The target is a plasmid stabilization protein from Burkholderiales, or possibly one domain of it: MSGNFKVRYTDEARNDLIELFDFLLQEAETIEDFDHAQDAIDTLRDEVEHRLGRAPFLYRKSSAGSVFQRELIIPLRGRGYVALYEIENAGTVTVLALRHQREDDYH

The starting design is an 81-residue helical minibinder: MDEVEELEEKFEQLDNFDEDPEELVDLFFDLVRKLRRKGRGSRRSKWRMRVLKIVLRLLRRKGVGHEVLAALLFGEEEEEQ

In silico complex, binder last:
Amino acid sequence: MSGNFKVRYTDEARNDLIELFDFLLQEAETIEDFDHAQDAIDTLRDEVEHRLGRAPFLYRKSSAGSVFQRELIIPLRGRGYVALYEIENAGTVTVLALRHQREDDYH
Amino acid sequence: MDEVEELEEKFEQLDNFDEDPEELVDLFFDLVRKLRRKGRGSRRSKWRMRVLKIVLRLLRRKGVGHEVLAALLFGEEEEEQ
């Protein structure tokens, strides 16, 4: 049944979220930028959990990834983020990595 | 106002000593709360962020910078459960 997937993060993916947050904080110049950075990462997590919790099979795998790995692209605040994940069992989705979307992701 | 500048000066002095990581973590979260409560001011907003960055640098030197950021991102979910 769609909408019943439990979304989990590997330790690497959790560290990726922390590093993405740290990156935004290093670029921040004002306290408003701090608030925006935290909101961006919170929203990214929320989107990943909502989209993959509902229908993880709707998103396509990376052209260079393994047969079981899939990518979710999340545009947010003028940036794109990519969540690499796989569907492990009936009811479980595991996020393997997260990163900023790069211009090289689309030729 | 002068509060932010006094904190910045204190942290630059403490940069040369091993401070208890637990105290730095407590100070970081206290500073975040205080800075967010001070309202949005154009000029003071940069100073507040500079102070936060200095504290984060100290936390990274003590090996707990990653842990503090993790607490900001994941700690609220545990408390809500």

The site spans two target helices, running through Arg14 to Glu27 and Ile31 to Arg45, and the loop between them. It mixes hydrophobic residues, such as Ile18, Phe21, Ile31 and Phe34, with acidic ones, such as Glu19, Asp22 and Asp35. Binder helix 2 faces the target around Phe34, helix 3 crosses the loop, and helix 4 lies against Ile18 and Phe21.

All structures and binding effects here are model predictions, and experiments might show something different. Each trial makes substitutions in the template, the best design so far, and is compared with it.

Trial 1 puts tyrosine in place of Arg36, leucine in place of Ala70 and tyrosine in place of Phe74. Predicted binding is much weaker. No reliable pose emerges, so the new contacts are unknown. In the template, Arg36 forms a salt bridge with target Asp35, which a neutral tyrosine could not reproduce.

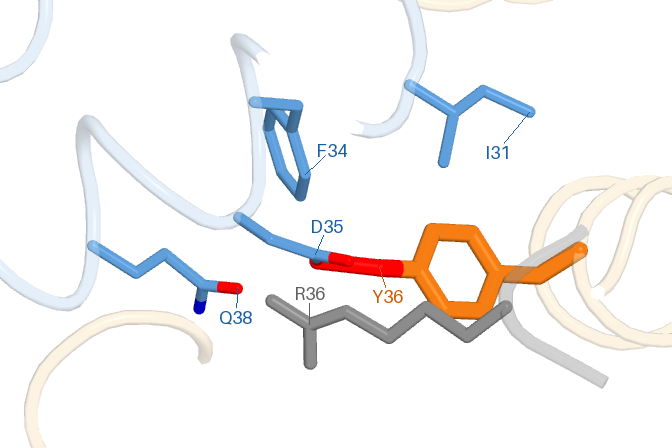
Tyrosine (orange) in place of Arg36 (gray), with target Ile31, Phe34, Asp35 and Gln38 (blue). Only one of the repeated predictions is pictured each time, with dashes for its possible hydrogen bonds; some don't hold up in repeat predictions, and the text doesn't count them.

Trial 2 has asparagine in place of Ser45, methionine in place of Lys46 and histidine in place of Leu72. The predicted effect is strongly negative. Ser45, on helix 3, hydrogen-bonds to the backbone of target Ile31 and to Glu32, whereas asparagine only rests against Ile31. Met46 gives up the contact with target Thr30, and the polar His72 loses target Phe34, so the damage may be shared.

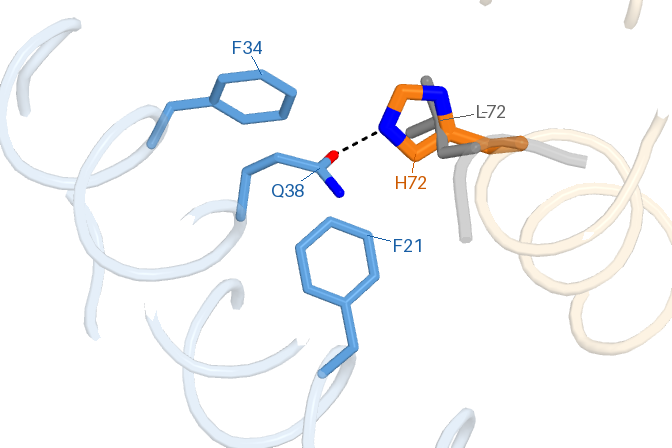
Histidine in place of Leu72, with target Phe21, Phe34 and Gln38.

With methionine in place of Gly41, valine in place of Leu52 and tyrosine in place of Phe74, trial 3 is predicted to be tolerated, without a gain. Val52 still reaches target Phe34, and Met41 makes no lasting contact. Tyr74 keeps the ring's packing against target Arg14, Leu17, Ile18 and Arg45 and adds a hydrogen bond to the Arg14 backbone. The starting design remains the template.

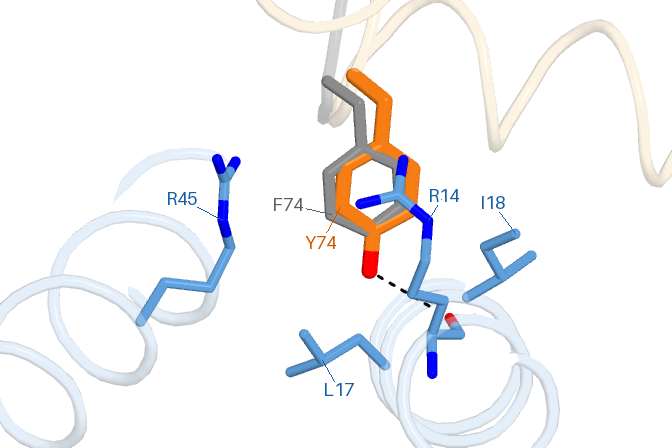
Tyrosine in place of Phe74, with target Arg14, Leu17, Ile18 and Arg45.

Trial 4 uses arginine in place of Gly41, histidine in place of Lys46 and isoleucine in place of Leu69. This is expected to reduce affinity. Ile69 meets the same target residues as leucine, but His46 only grazes target Thr30 and Arg41 finds no stable partner. Binder Arg36 also loses target Phe34 and Asp35, suggesting a disturbance around the end of helix 2.

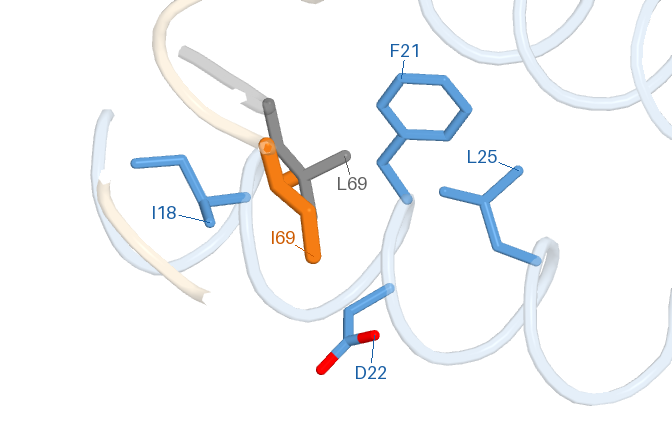
Isoleucine in place of Leu69, with target Ile18, Phe21, Asp22 and Leu25.

In trial 5, alanine in place of Leu52, tyrosine in place of Leu73 and leucine in place of Phe74 are predicted to be very damaging. The complex cannot be modelled with confidence. Leu73 normally sits among target Ile18, Phe21 and Ile41, where a large polar ring may fit poorly, while the other substitutions shrink hydrophobic side chains that touch the target.

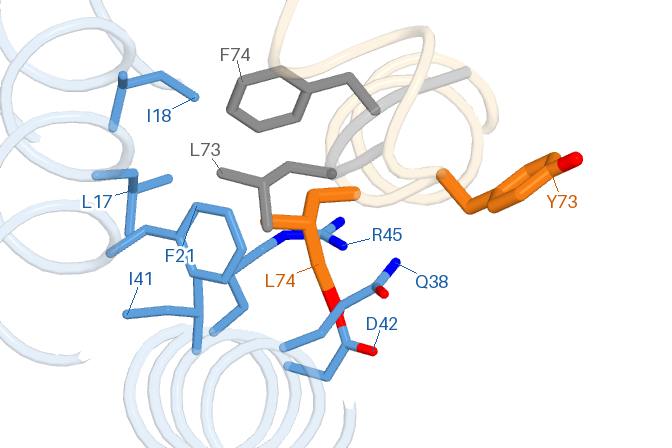
Tyrosine in place of Leu73 and leucine in place of Phe74, with target Ile18, Phe21, Ile41 and Arg45.

Trial 6 combines proline in place of Ser45, tyrosine in place of Phe74 and alanine in place of Glu77. Predicted binding is weaker. Pro45 loses the hydrogen bonds to target Ile31 and Glu32, as might be expected of a residue with neither a hydroxyl nor a backbone NH. Ala77 drops the salt bridge to target Arg45. Tyr74, tolerated earlier, is a less likely cause.

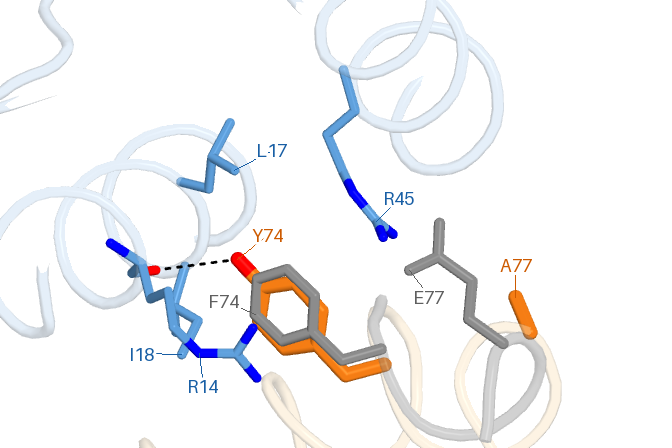
Tyrosine in place of Phe74 and alanine in place of Glu77, with target Arg14, Leu17, Ile18 and Arg45.

Trial 7 brings lysine in place of Arg60, glycine in place of Ala70 and tyrosine in place of Phe74. Predicted binding is essentially unchanged, and the template stays. Lysine preserves the salt bridge with target Asp22. Gly70 nearly loses target Ile18, while Tyr74 again bonds to the target's Arg14 backbone, so small gains and losses could be cancelling.

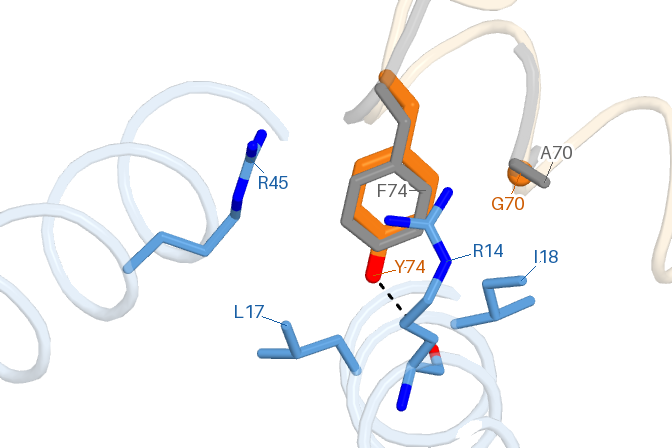
Tyrosine in place of Phe74 and glycine in place of Ala70, with target Arg14, Leu17, Ile18 and Arg45.

For trial 8, with asparagine in place of Arg40, leucine in place of Ala70 and methionine in place of Leu72, the predicted effect is negative. Leu70 and Met72 keep their predecessors' partners. Asn40 leaves target Glu32, although that contact also disappears in tolerated designs. More telling, perhaps, is that the unchanged Ser45 loses its bonds to the backbone of target Ile31.

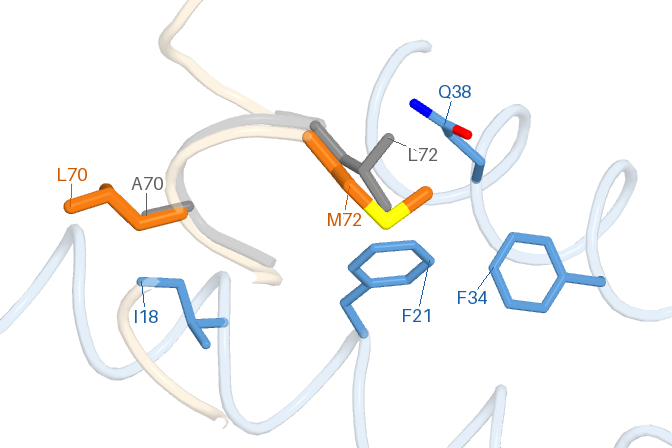
Methionine in place of Leu72 and leucine in place of Ala70, with target Ile18, Phe21, Phe34 and Gln38.

Trial 9 places methionine in place of Leu69, leucine in place of Phe74 and valine in place of Glu77. Affinity is expected to fall sharply, and the pose is too uncertain to read. Both designs with Leu74 end this way, which suggests, without isolating it, that the target surface around Leu17 and Ile18 needs an aromatic ring.

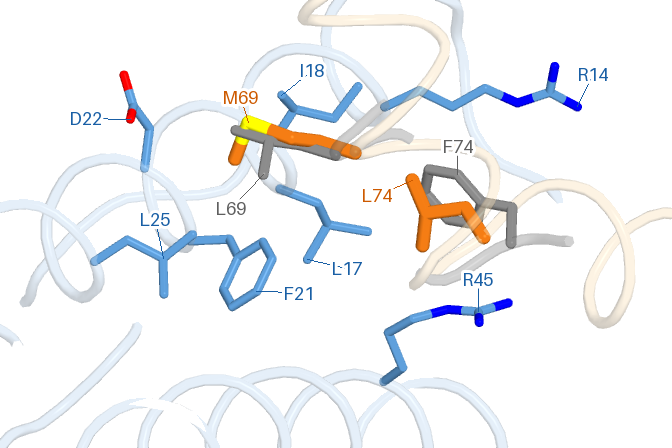
Methionine in place of Leu69 and leucine in place of Phe74, with target Leu17, Ile18, Phe21 and Asp22.

Trial 10 has leucine in place of Phe29, histidine in place of Gly65 and lysine in place of His66. The set is expected to enhance affinity. His66 hydrogen-bonds to target Asn15 and Glu19; lysine keeps the Asn15 bond and forms a salt bridge with Glu19, a plausible benefit on this acidic surface. His65 brushes target Asp22, Leu29 stays off the interface, and binder Arg40 gains a salt bridge to target Asp35. All three substitutions enter the template.

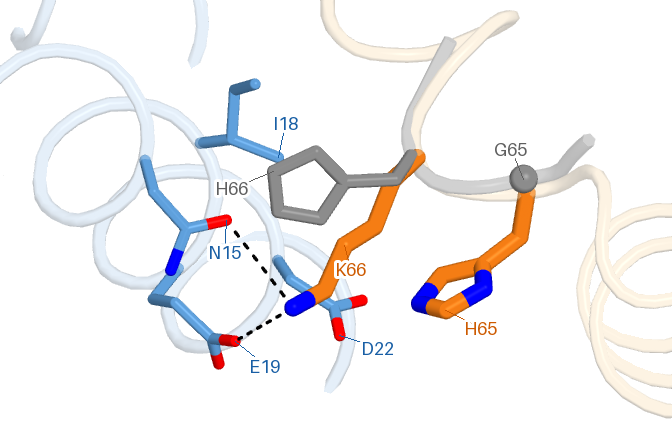
Lysine in place of His66 and histidine in place of Gly65, with target Asn15, Ile18, Glu19 and Asp22.

Alanine in place of Pro21, arginine in place of Leu35 and phenylalanine in place of Leu72 make up trial 11. The predicted effect is neutral, so none is kept. Arg35 packs against target Ile31 and pairs with Asp35, Phe72 adds packing against target Phe34 and Gln38, and Ala21 makes no steady contact. These gains may be offset as binder Arg40 loses target Asp35 and binder Arg48 loses target Ile31.

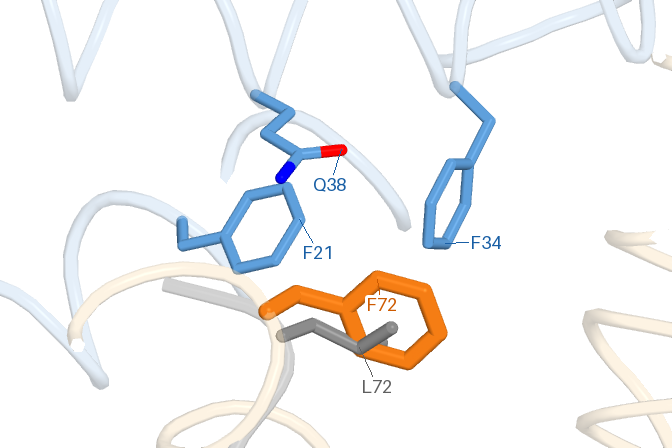
Phenylalanine in place of Leu72, with target Phe21, Phe34 and Gln38.

Trial 12 tests glutamate in place of Arg36, isoleucine in place of Met49 and leucine in place of Glu80. Predicted binding is far weaker. Glu36 loses the salt bridge to target Asp35 and brings a like charge near it. The shorter, branched Ile49 no longer reaches target Ala28, and binder Ser45 loses its hydrogen bonds to target Ile31 and Glu32. Position 80 stays clear of the target.

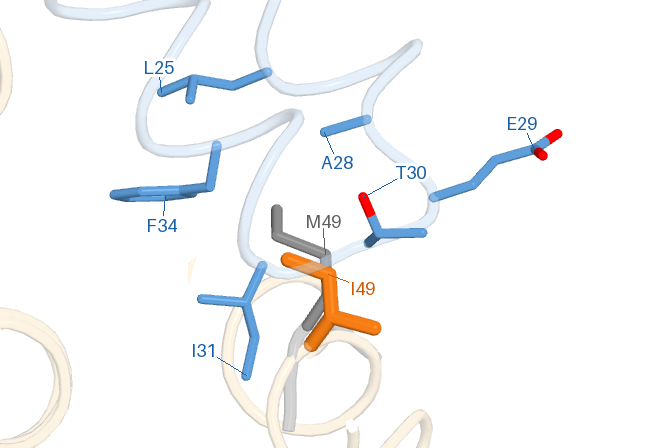
Isoleucine in place of Met49, with target Ala28, Glu29, Thr30 and Phe34.

Trial 13, with glutamate in place of Ser45, phenylalanine in place of Leu52 and lysine in place of Phe74, is predicted to be highly damaging. Lys74 loses all the ring's contacts, probably because a flexible, charged chain suits neither target Leu17 and Ile18 nor the flanking arginines. Glu45 still bonds to the backbone of target Ile31 but loses Glu32, and Phe52 keeps target Phe34.

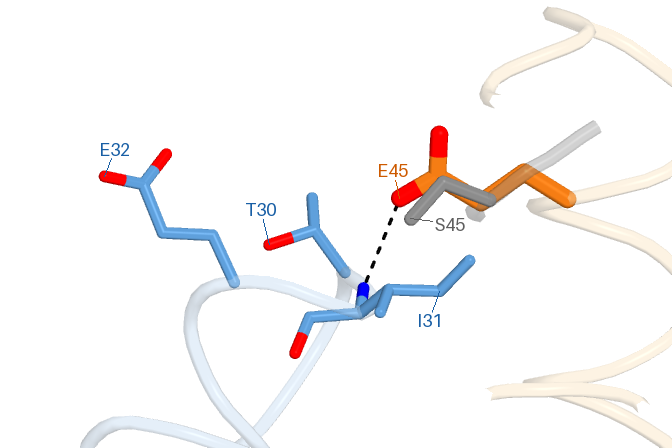
Glutamate in place of Ser45, with target Thr30, Ile31 and Glu32.

In trial 14 the binder carries lysine in place of Arg36, methionine in place of Lys66 and alanine in place of Glu80. The predicted effect is severely negative, with no dependable pose. Methionine cannot form the salt bridge to target Glu19. Lys36 keeps its charge but lacks arginine's broad, flat group, which may help it engage target Phe34, Asp35 and Gln38 together.

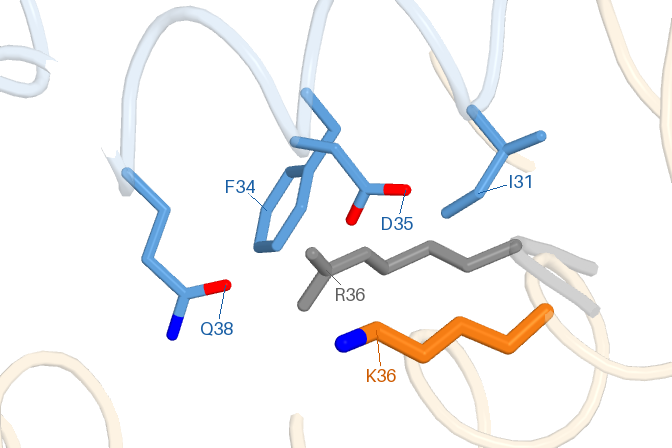
Lysine in place of Arg36, with target Ile31, Phe34, Asp35 and Gln38.

Trial 15 introduces isoleucine in place of Leu52, arginine in place of Lys53 and phenylalanine in place of Leu73. These are expected to reduce affinity. Ile52 keeps target Phe34, but Arg53 loses the backbone bond to target Gln26. Phe73 reaches target Asp42 while giving up Leu17 and the hydrogen bond to Arg45. Binder Leu72 and Lys66 also lose contacts, as if the larger ring displaced helix 4.

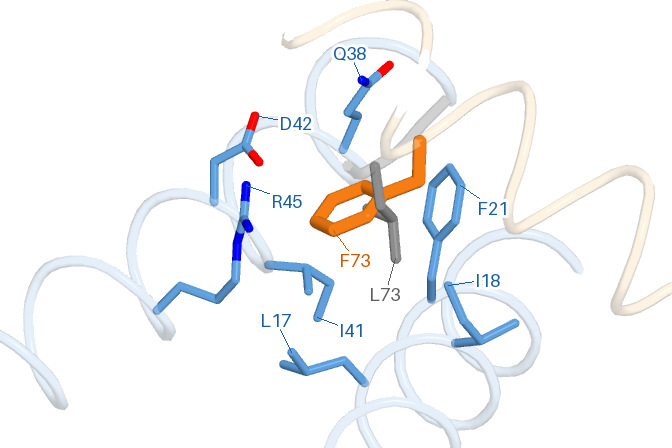
Phenylalanine in place of Leu73, with target Leu17, Ile18, Phe21, Ile41, Asp42 and Arg45.

With arginine in place of Leu35, leucine in place of Arg48 and proline in place of Glu77, trial 16 is predicted to be advantageous. Where Leu35 only skims target Ile31, arginine lies along Ile31 and Phe34 and forms a salt bridge with Asp35. Leu48 offers target Ile31 a fully hydrophobic partner, and binder Leu56 gains target Leu25. Pro77 forfeits the bridge to target Arg45, which thus appears dispensable. Since Arg35 brought no net gain in trial 11, its companions may matter. This design becomes the template.

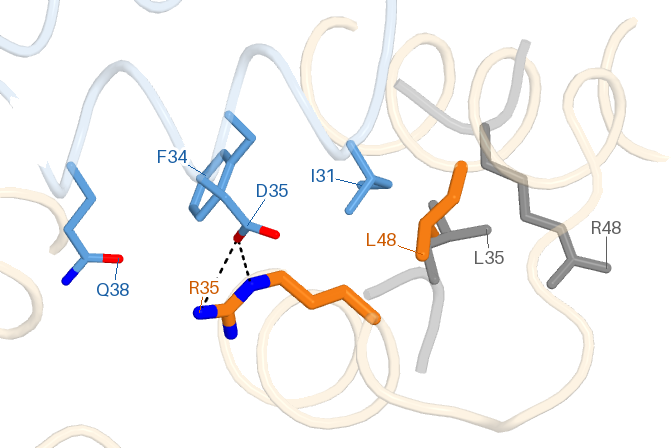
Arginine in place of Leu35 and leucine in place of Arg48, with target Ile31, Phe34, Asp35 and Gln38, the old binder overlaid on the new pose.

Trial 17 has alanine in place of Val25, alanine in place of Trp47 and asparagine in place of Glu79. Predicted binding hardly moves. None of these positions holds a steady contact with the target before or after, which fits the result, and the template is retained.

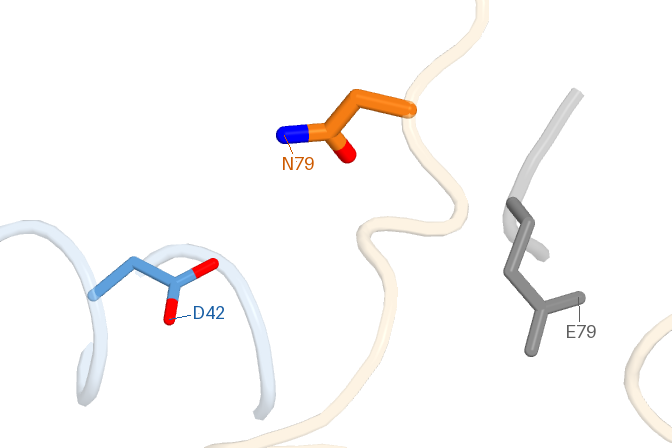
Asparagine in place of Glu79, with target Asp42, the old binder overlaid on the new pose.

Trial 18 puts leucine in place of Ser45, phenylalanine in place of Leu56 and lysine in place of Arg60. A large loss of affinity is predicted. Leu45 trades the hydrogen bond to the backbone of target Ile31 for simple packing, Phe56 all but loses target Leu25, and Lys60 keeps target Asp22 but not Gln26. Binder Lys46, Met49 and Lys53 lose contacts too, suggesting that helix 3 sits less well across the loop.

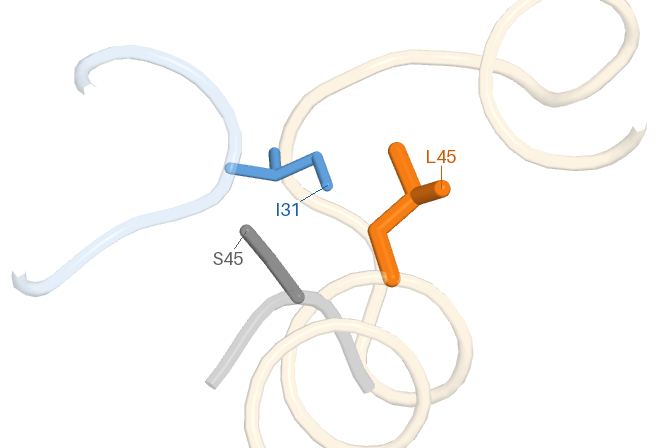
Leucine in place of Ser45, with target Ile31, the old binder overlaid on the new pose.

Trial 19 uses serine in place of Leu29, alanine in place of Ser45 and phenylalanine in place of Leu72. Predicted binding is weaker. Ala45 bonds to target Ile31 through its own backbone, and Phe72 adds target Phe34, but binder Met49 loses Phe34 and binder Lys46 loses target Thr30. Ser29 is off the interface, though it might loosen the binder's own packing. The contacts do not single out a cause.

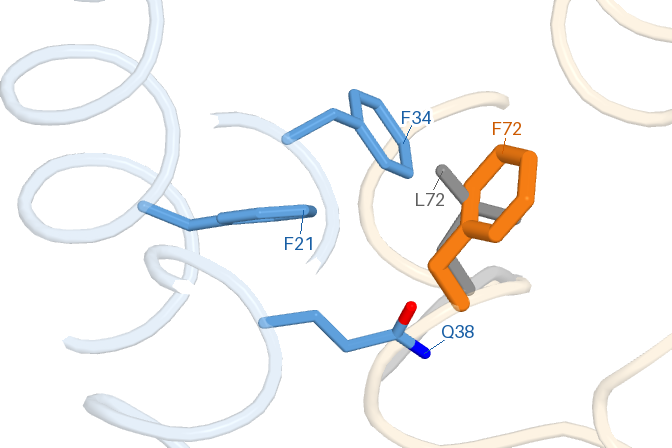
Phenylalanine in place of Leu72, with target Phe21, Phe34 and Gln38.

The best design is that of trial 16, with a confidently modelled interface and stronger predicted binding than the start. It carries Leu29, Arg35, Leu48, His65, Lys66 and Pro77: MDEVEELEEKFEQLDNFDEDPEELVDLFLDLVRKRRRKGRGSRRSKWLMRVLKIVLRLLRRKGVHKEVLAALLFGEPEEEQ

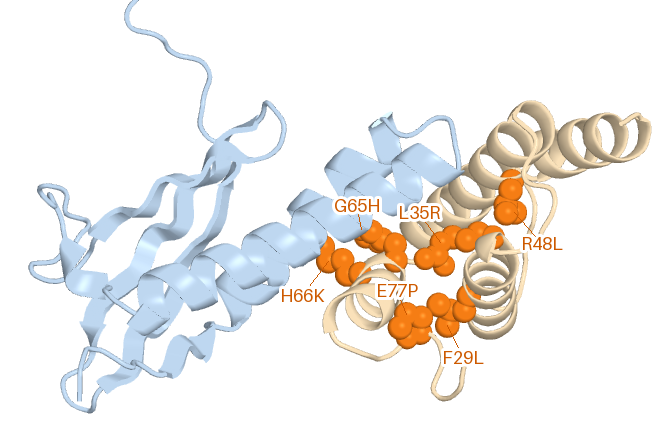
The final complex, with the target pale blue, the binder pale orange and side chains that differ from the start as orange spheres.

The predictions favor a hydrophobic face on helix 4 against target Ile18 and Phe21: leucines at binder positions 69, 72 and 73, a small residue at 70, and phenylalanine or tyrosine at 74. On helix 3 they favor serine at 45 to bond with the backbone of target Ile31, with Leu48, Met49 and Leu56 covering target Ile31, Phe34 and Leu25. Binder Lys46 and Lys53 complete the hold on the target's loop.

Around this core, they favor positive side chains opposite the target's acids: binder Arg35 at Asp35, Arg60 at Asp22 and Lys66 at Glu19. Binder Arg36 is also worth keeping, since every design replacing it has much weaker predicted binding, although it is not among the final design's main contacts.

The changes to avoid, on these predictions, are replacing Ser45, putting a ring at 73 and removing the ring at 74. Because substitutions always come in groups, these preferences are inferences from recurring patterns and contacts, and none is established for a single residue.